The target was endonuclease III from Halobacteria.

Target sequence: MKDYNQKSEILIDTAEWILEEFGSAAAFDVFVKDEDPEAVRETLLEVRGVGPKTADCVLLFAGGRVGVFPVDTHVHRIYRRLGIAPADADHEAVREVLEREVPAAKCGFGHTATIQFGRDYCTARKPACLEDPDACPMGDLCDQIGVYPATGEVVDPADAVN

Starting binder sequence: MSLEELKEKSLEALKEVLEEYGDDDDDDYVVVAEFEVGDENYRVVFVFDGDDDDDVAAFFFFVEQ

In silico complex, binder last:
Amino acid sequence: MKDYNQKSEILIDTAEWILEEFGSAAAFDVFVKDEDPEAVRETLLEVRGVGPKTADCVLLFAGGRVGVFPVDTHVHRIYRRLGIAPADADHEAVREVLEREVPAAKCGFGHTATIQFGRDYCTARKPACLEDPDACPMGDLCDQIGVYPATGEVVDPADAVN
Amino acid sequence: MSLEELKEKSLEALKEVLEEYGDDDDDDYVVVAEFEVGDENYRVVFVFDGDDDDDVAAFFFFVEQ
């Protein structure tokens, strides 16, 4: 519960910002759902503590927008490990690849499924393929960038491409 | 008053979310909580960022129709 006081401050500040800028939660809801997604994203990024992933999560989960693929730490790790995004790509570069390559209607599912895959198989420290190369369902499609079963080492993909 | 009740309900939802999910500080996650204020239904989207030292990203309030 160490984080409750900080999180509650952010919650109250965000509620006040919404009321000051939009007049009501209902007006904000309409804005997030109906306005141009790029304009919504830019507006959300003005809020303290809101980065690109958070803004994209709001567009996806509250706005119901297609073609939005939020990039959290799981998505950033996994698509670089797979070799689908460049190994040295930052979060925005990974997002650009995924939003270009994944059908718009599948981006939301792709985001959710990738996070679950990161929890069940492709974890940060001990991806399943380290102990058993056949344990990971993506094994036939994965370049394993930064993952070394022979030594048991895992490194950030950016460090693996030297 | 509507604003004060909104804040109170939102803080209750935050406490419940943190009790259920708050021990997993290393991972990012999104949680949606829903609650009623008067005759209206509200939804709060909680976004937690496991990469930052603060580990809390943002909260946004919406009205369900």
């Amino acid at each position: 519960m160490k984080d409750y006081n900080q999180k509650s401050e952010i919650l109250i500040d965000t509620a006040e910002w919404i009321l000051e800028e939009f007049g009501s939660a209902a007006a904000f809801d309409v804005f997030v759902k109906d306005e141009d997604p790029e304009a919504v994203r830019e507006t959300l990024l003005e809020v303290r503590g809101v980065g690109p992933k958070t803004a994209d999560c709001v567009l996806l989960f509250a706005g119901g927008r297609v073609g939005v693929f939020p990039v959290d730490t799981h998505v950033h790790r996994i698509y670089r490990r797979l070799g689908i995004a460049p190994a040295d790509a930052d979060h925005e570069a990974v997002r650009e690849v995924l939003e270009r390559e994944v059908p718009a209607a599948k981006c939301g599912f792709g985001h959710t499924a990738t996070i679950q895959f990161g929890r069940d198989y492709c974890t940060a420290r001990k991806p399943a393929c380290l102990e058993d190369p056949d344990a990971c369902p993506m094994g036939d499609l994965c370049d394993q960038i930064g993952v070394y079963p022979a030594t048991g080492e895992v490194v950030d993909p950016a460090d693996a491409v030297n | 008053m509507s604003l004060e009740e909104l804040k109170e309900k939102s803080l209750e939802a935050l406490k419940e979310v943190l009790e259920e999910y708050g021990d997993d500080d290393d991972d990012d996650y999104v949680v949606v909580a829903e609650f009623e204020v008067g005759d209206e239904n509200y939804r709060v989207v909680f976004v937690f960022d496991g990469d930052d030292d603060d580990d809390v990203a943002a909260f946004f309030f919406f009205v369900e129709q």

Every structure described here, and every gain, loss or lack of change, was a computational estimate rather than a measurement.

## Variant 1: positions 10 and 51

Ser10→Leu/Asp51→Glu ranked higher than the starting design and became the baseline. Both binder positions kept their partners: residue 10, in the helix, lay against target Leu11, and loop residue 51 against target Thr73. Leucine plausibly suited a nonpolar neighbor better than serine did, but neither swap was tested alone.

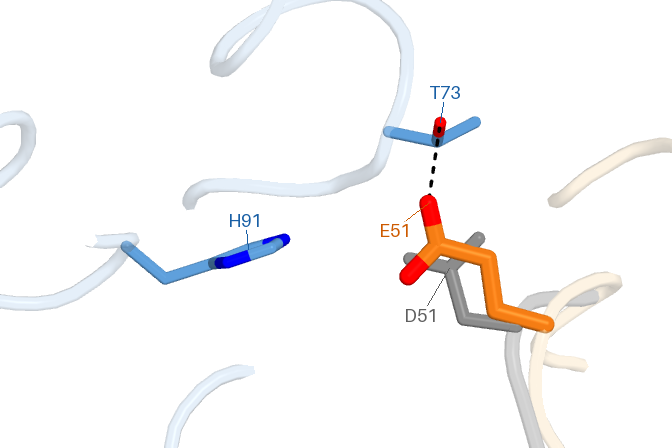
Asp51→Glu near target Thr73 and His91, with the old side chain gray, the new one orange and target residues blue. Throughout, dashed lines are the polar contacts of just the one model drawn; the text follows the consensus of the predictions, so the two can differ.

## Variant 2: position 10

Leu10→Phe scored far below the baseline. Leucine had rested on target Leu11, whereas the phenylalanine variant could not be placed reliably. A rigid ring may have been too bulky here.

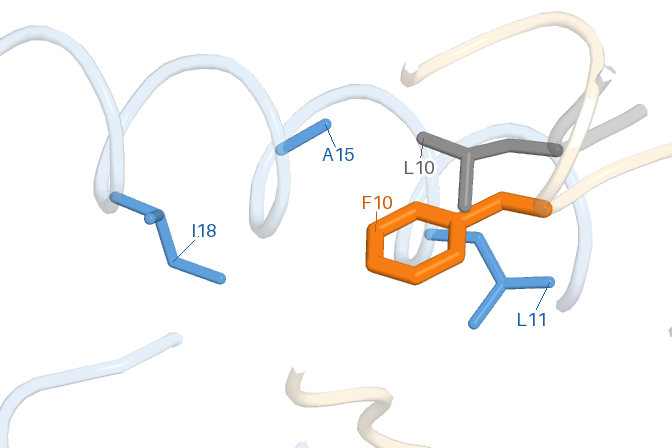
Leu10→Phe with target Leu11, Ala15 and Ile18.

## Variant 3: positions 14 and 57

Leu14→Ile/Ala57→Gly was predicted to be severely damaging. Binder Leu14 had nestled among target Tyr4, Lys7, Ser8 and Leu11, while Ala57, in the third strand, only grazed target Ile10. No dependable complex emerged. Isoleucine branches near the backbone and glycine loosens strands, so either could have been responsible.

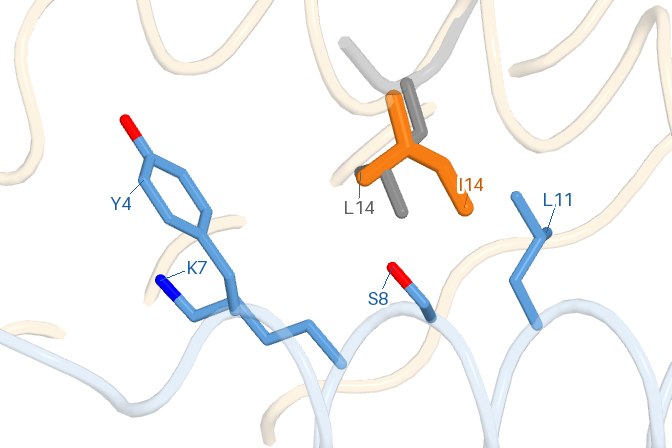
Leu14→Ile with target Tyr4, Lys7, Ser8 and Leu11.

## Variant 4: positions 3, 30, 46 and 57

Leu3→Phe/Val30→Thr/Phe46→Tyr/Ala57→Phe ranked lower than the baseline. The new Phe3 reached target Ala15, Glu16 and Leu19, and Tyr46 leaned more firmly on target Leu11, but Phe57 made only glancing contact. Polar Thr30 kept target Phe61 while losing Cys57, and binder Lys7 lost its salt bridge to target Glu16. These losses may have outweighed the added packing.

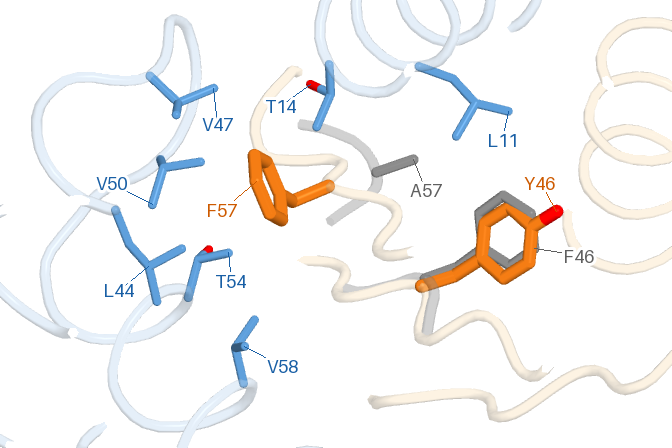
Ala57→Phe and Phe46→Tyr with target residues including Leu11, Thr14 and Thr54.

## Variant 5: positions 14 and 42

Leu14→Phe/Tyr42→Leu fell far below the baseline. Phe14 kept the same target neighbors as leucine, but Leu42 scarcely reached target Ala25, which tyrosine had covered. Binder Leu18 and Phe48 also lost touch with target Lys7. The cost could have come from shortening residue 42, from the ring displacing its neighbors, or from both.

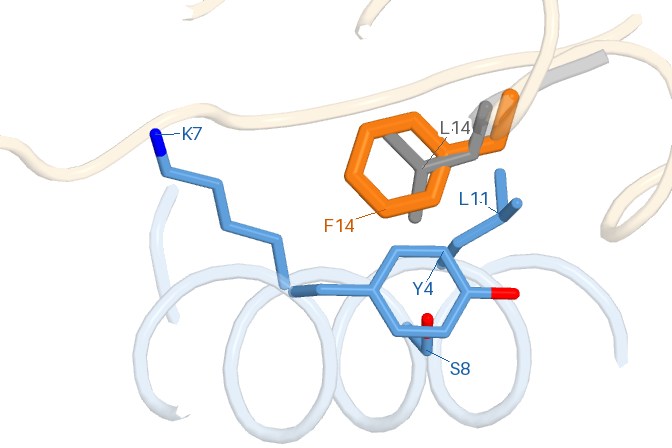
Leu14→Phe with target Tyr4, Lys7, Ser8 and Leu11.

## Variant 6: position 11

Leu11→Tyr was predicted to be highly damaging. The binder's leucine had fitted against target Ser8 and Ile12, and with tyrosine the binding arrangement became uncertain. This helix-to-helix contact probably lacked room for a long aromatic side chain.

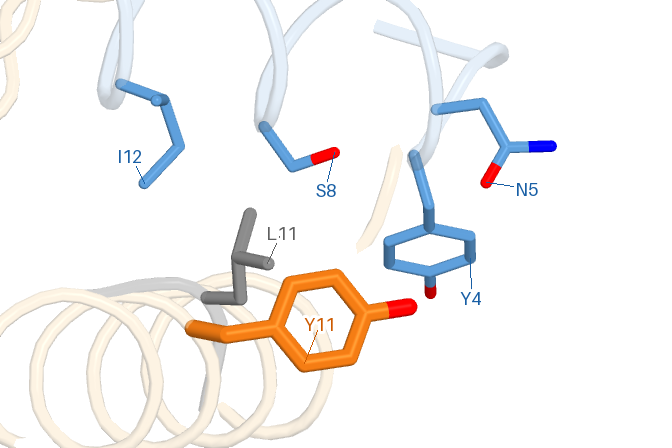
Binder Leu11→Tyr with target Tyr4, Asn5, Ser8 and Ile12.

## Variant 7: position 63

Val63→Gln scored above the baseline and was carried forward. Both side chains, in the binder's terminal loop, lay against target Ala25 and Ala26, so the contacts did not explain the gain. A flexible, polar side chain may have suited this edge of the interface.

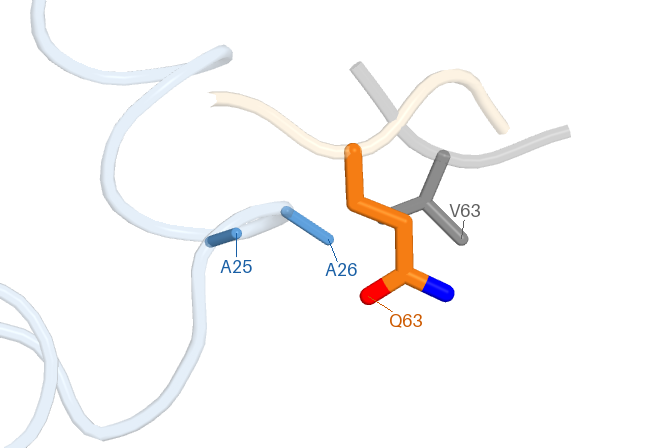
Val63→Gln with target Ala25 and Ala26.

## Variant 8: position 59

Phe59→Ala ranked lower than the new baseline. The ring, on the third strand, had spanned target Lys7, Ile10 and Leu11, whereas alanine reached only Leu11. A new hydrogen bond from binder Asp55 to the backbone of target Gly51 apparently did not make up for the lost packing in this setting.

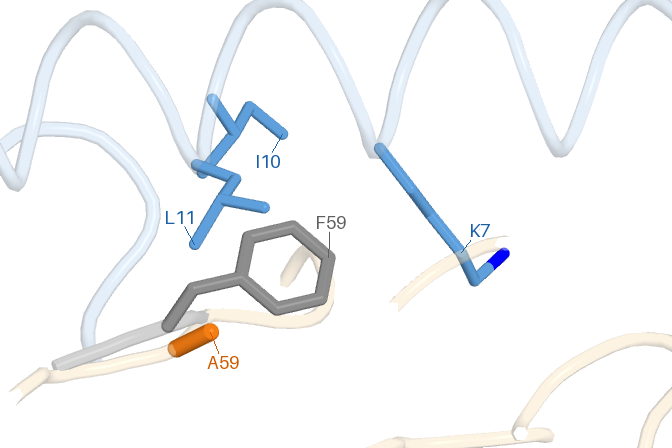
Phe59→Ala with target Lys7, Ile10 and Leu11.

## Variant 9: positions 24, 43, 58 and 60

Asp24→Glu/Arg43→Trp/Ala58→Val/Phe60→His scored far below the baseline and yielded no trustworthy placement. Binder Asp24 and Ala58 had made little or no contact, but Arg43 had formed a salt bridge with target Asp29. Binder Phe60 had filled a largely hydrophobic pocket of target Thr14, Ile18, Phe28, Leu44, Val50 and Val58. Burying polar histidine there was a likely cost, though the other swaps could have contributed.

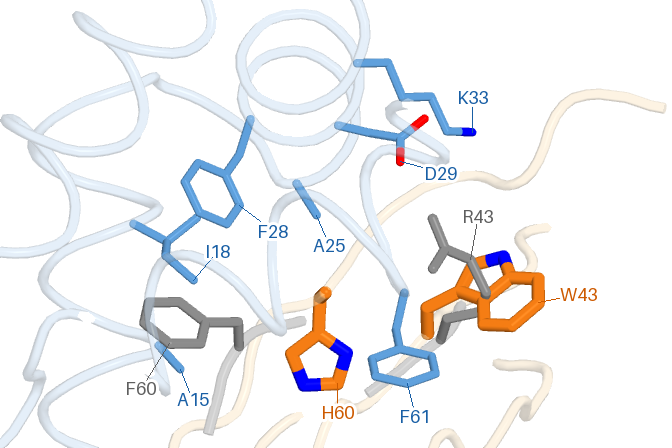
Phe60→His and Arg43→Trp, laid onto the earlier design's pose, with target residues including Ile18, Phe28, Asp29 and Lys33.

## Variant 10: positions 59 and 61

Phe59→Ala/Phe61→Leu was predicted to be tolerated, and the baseline stayed. Ala59 only brushed target Leu11 and Thr14, and Leu61 kept target Ala25 but gave up Ala15, Ile18 and Leu19. Leucine thus seemed to offset the penalty of Ala59 alone, which the thinner contacts did not explain.

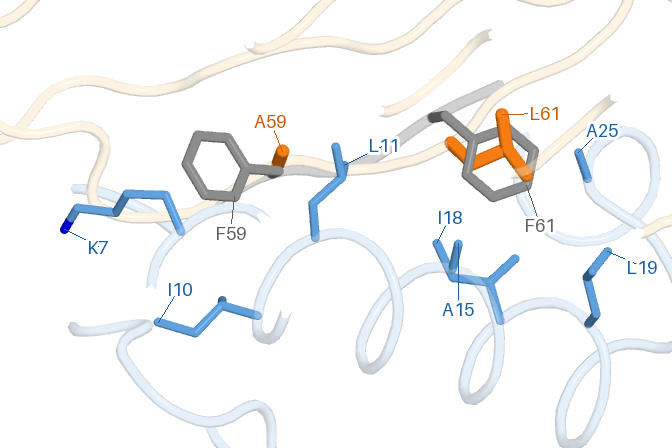
Phe61→Leu and Phe59→Ala with target residues including Lys7, Leu11, Ile18 and Ala25.

## Variant 11: positions 43 and 60

Arg43→Gln/Phe60→Leu ranked far lower than the baseline. Gln43 lost the salt bridge to target Asp29, and Leu60 made no lasting contact with the pocket. The binder shifted, pulling its Phe59 off target Lys7, Ile10 and Leu11. Hydrophobicity alone may not have replaced the ring's size and shape, although the charge at 43 was removed at the same time.

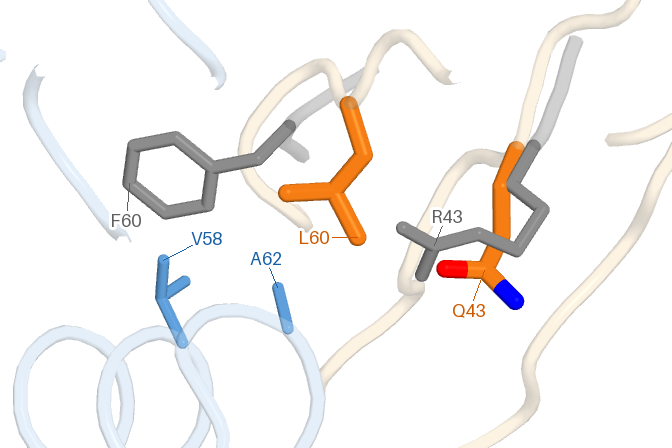
Phe60→Leu and Arg43→Gln, with the old binder laid onto the new pose, near target Val58 and Ala62.

## Variant 12: position 58

Ala58→Gly was predicted to be advantageous and became the baseline. Alanine had just skimmed target Val50 and Thr54, and glycine made no persistent contact. With no new interaction to credit, one possibility was that removing the methyl group let the third strand settle differently.

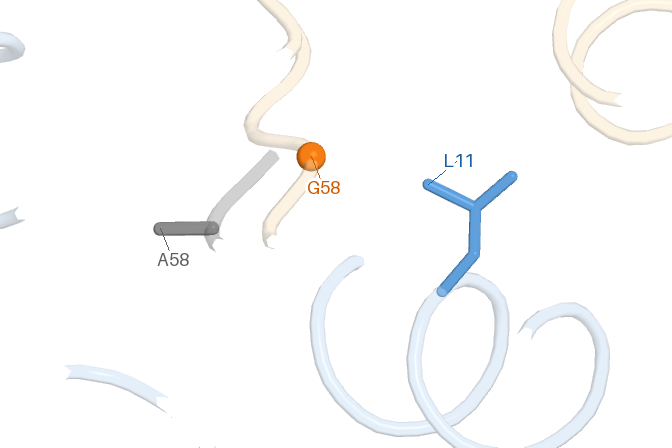
Ala58→Gly, with the old binder laid onto the new pose, near target Leu11.

## Variant 13: position 59

Phe59→Ala, now beside Gly58, scored far below the baseline. Here the phenylalanine had only grazed target Thr14, while alanine sat against target Leu11, so the contacts offered no explanation. The ring may have been supporting the binder's own fold.

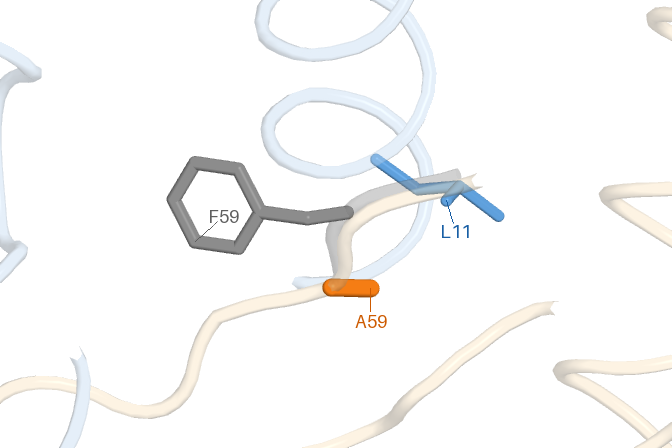
Phe59→Ala, with the old binder laid onto the new pose, near target Leu11.

## Variant 14: positions 14, 45, 56 and 59

Leu14→Tyr/Val45→Leu/Val56→Leu/Phe59→Ala ranked higher, and all four swaps were kept. Tyr14 held target Tyr4, Lys7 and Leu11 but released Ser8. Leu45, in the second strand, reached target Val58 and Phe61, where valine had only skimmed Ala62. Loop residue Leu56 gained target Lys7, and Ala59 met target Leu11. The gain came despite losing the salt bridge from binder Arg43 to target Asp29.

Since Ala59 alone had been damaging, the larger side chains probably compensated for the missing ring, though none could be credited individually.

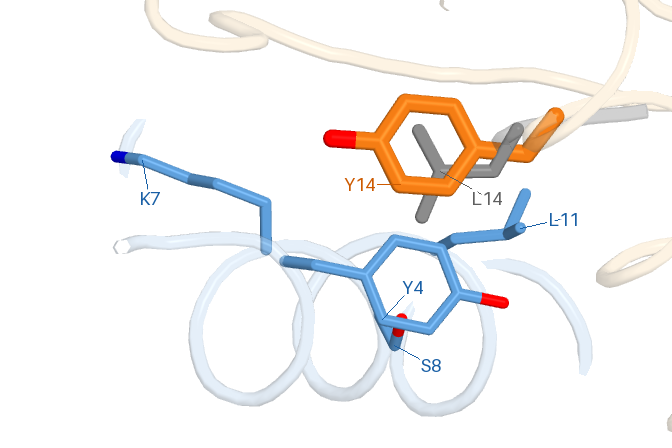
Leu14→Tyr with target Tyr4, Lys7, Ser8 and Leu11.

## Variant 15: position 57

Ala57→Val ranked level with the new baseline and was not adopted. Alanine had lightly touched target Gly49, Val50 and Thr54, and valine still only skirted Gly49 and Thr54. The extra bulk added no firm packing.

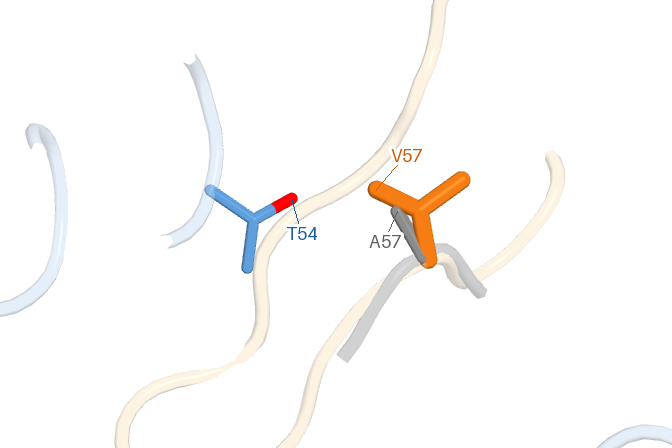
Ala57→Val with target Thr54.

## Variant 16: position 1

Met1→Arg scored below the baseline. The binder's methionine had brushed target Leu19, and arginine found no stable partner. Binder Phe46 and Ala59 also came away from target Leu11, while Phe62 gained target Phe28 and Val32, hinting at a small, unfavorable reseating.

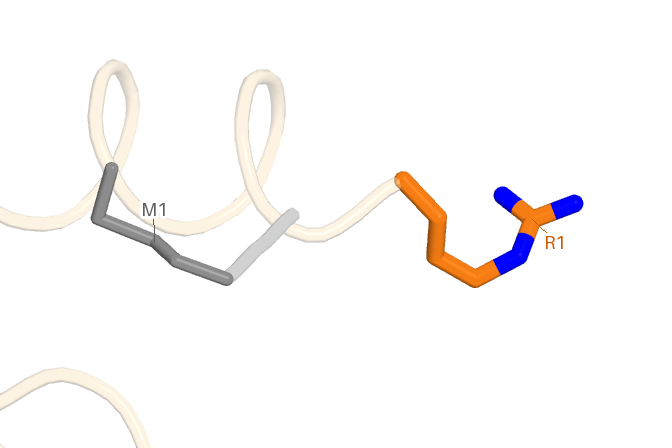
Met1→Arg, with the old binder laid onto the new pose and no target residue close enough to draw.

## Variant 17: positions 34 and 57

Glu34→Arg/Ala57→Val was predicted to be damaging. Neither side chain at 34, in the first strand, engaged the target, and Val57 remained marginal. Because Val57 alone had been tolerated, the charge reversal was the likelier cause. The contacts did not show why: binder Arg43 even regained its salt bridge to target Asp29.

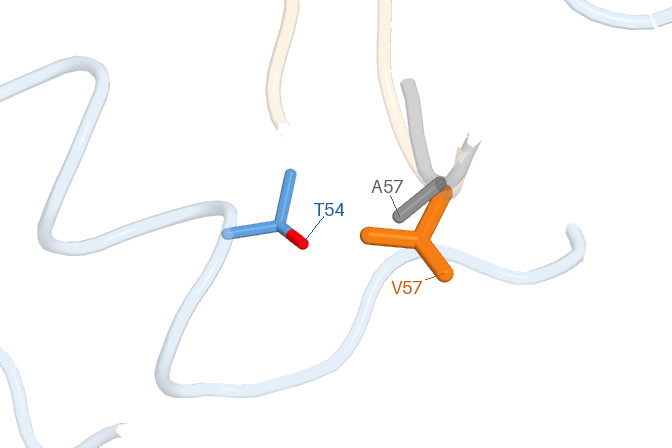
Ala57→Val with target Thr54.

## Variant 18: position 63

Gln63→Ile ranked far lower than the baseline. In this background, glutamine lay against target Ala25 and shared a backbone-to-backbone hydrogen bond with it. Isoleucine touched both Ala25 and Ala26 but lost that bond. Like the original valine, it is nonpolar and beta-branched, which may have suited this loop poorly.

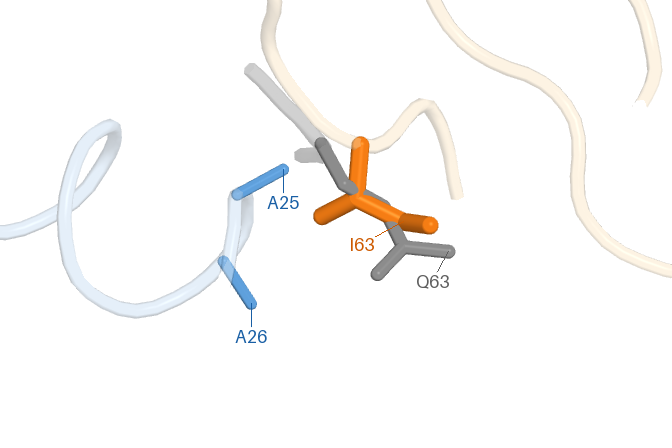
Gln63→Ile with target Ala25 and Ala26.

## Variant 19: position 3

Leu3→Trp was predicted to be tolerated, leaving the baseline unchanged. Leucine had hardly reached target Leu19, whereas tryptophan spread over Ile12, Ala15, Glu16 and Leu19. As in the variant carrying Phe3, binder Lys7 lost its salt bridge to target Glu16, so the gain and loss may have cancelled.

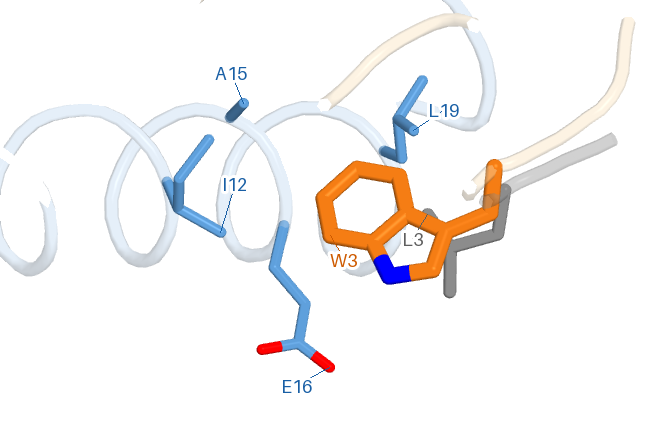
Leu3→Trp with target Ile12, Ala15, Glu16 and Leu19.

## The resulting design

Variant 14 was the best overall, ranking far higher than the start with a confidently predicted interface. It carried Ser10→Leu/Leu14→Tyr/Val45→Leu/Asp51→Glu/Val56→Leu/Ala58→Gly/Phe59→Ala/Val63→Gln.

Final binder sequence: MSLEELKEKLLEAYKEVLEEYGDDDDDDYVVVAEFEVGDENYRVLFVFDGEDDDDLAGAFFFQEQ

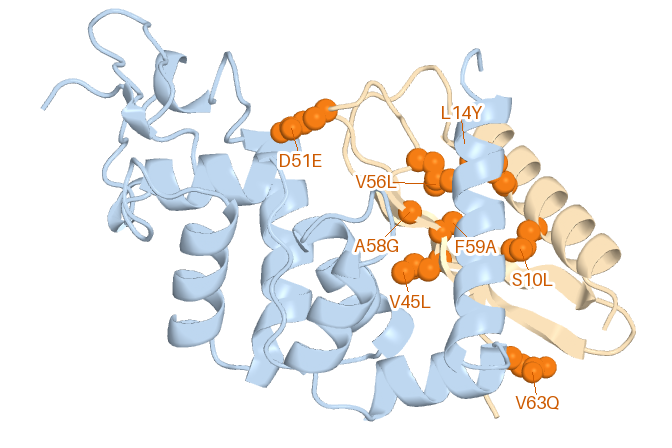
The final complex, with the target pale blue, the binder pale orange and side chains that differ from the start as orange spheres.

## What the target wanted

The predictions favored a hydrophobic center, with binder Phe60 in the pocket around target Phe28, Leu44 and Val58, and binder Val30, Leu45 and Val47 covering the helix from target Lys53 to Phe61. Against the target's first helix, they favored leucines at binder positions 10 and 11, and Tyr14 in combination with Leu45, Leu56 and Ala59. Glycine was preferred at 58 and glutamine at 63.

Charged binder residues lined the rim of the final model: Lys7 paired with target Glu16, Asp27 with Arg119, Asp28 with Lys53 and Glu64 with Lys33. None was swapped directly.

The predictions argued against aromatic rings at binder positions 10 and 11, beta-branched hydrophobic residues at 63, arginine at 1, and trimming Phe59 without accompanying swaps. Replacing Phe60 or Tyr42, or placing arginine at 34, also looked risky, though these were tested only in combinations. Extra bulk at 3 or 57 brought no predicted benefit.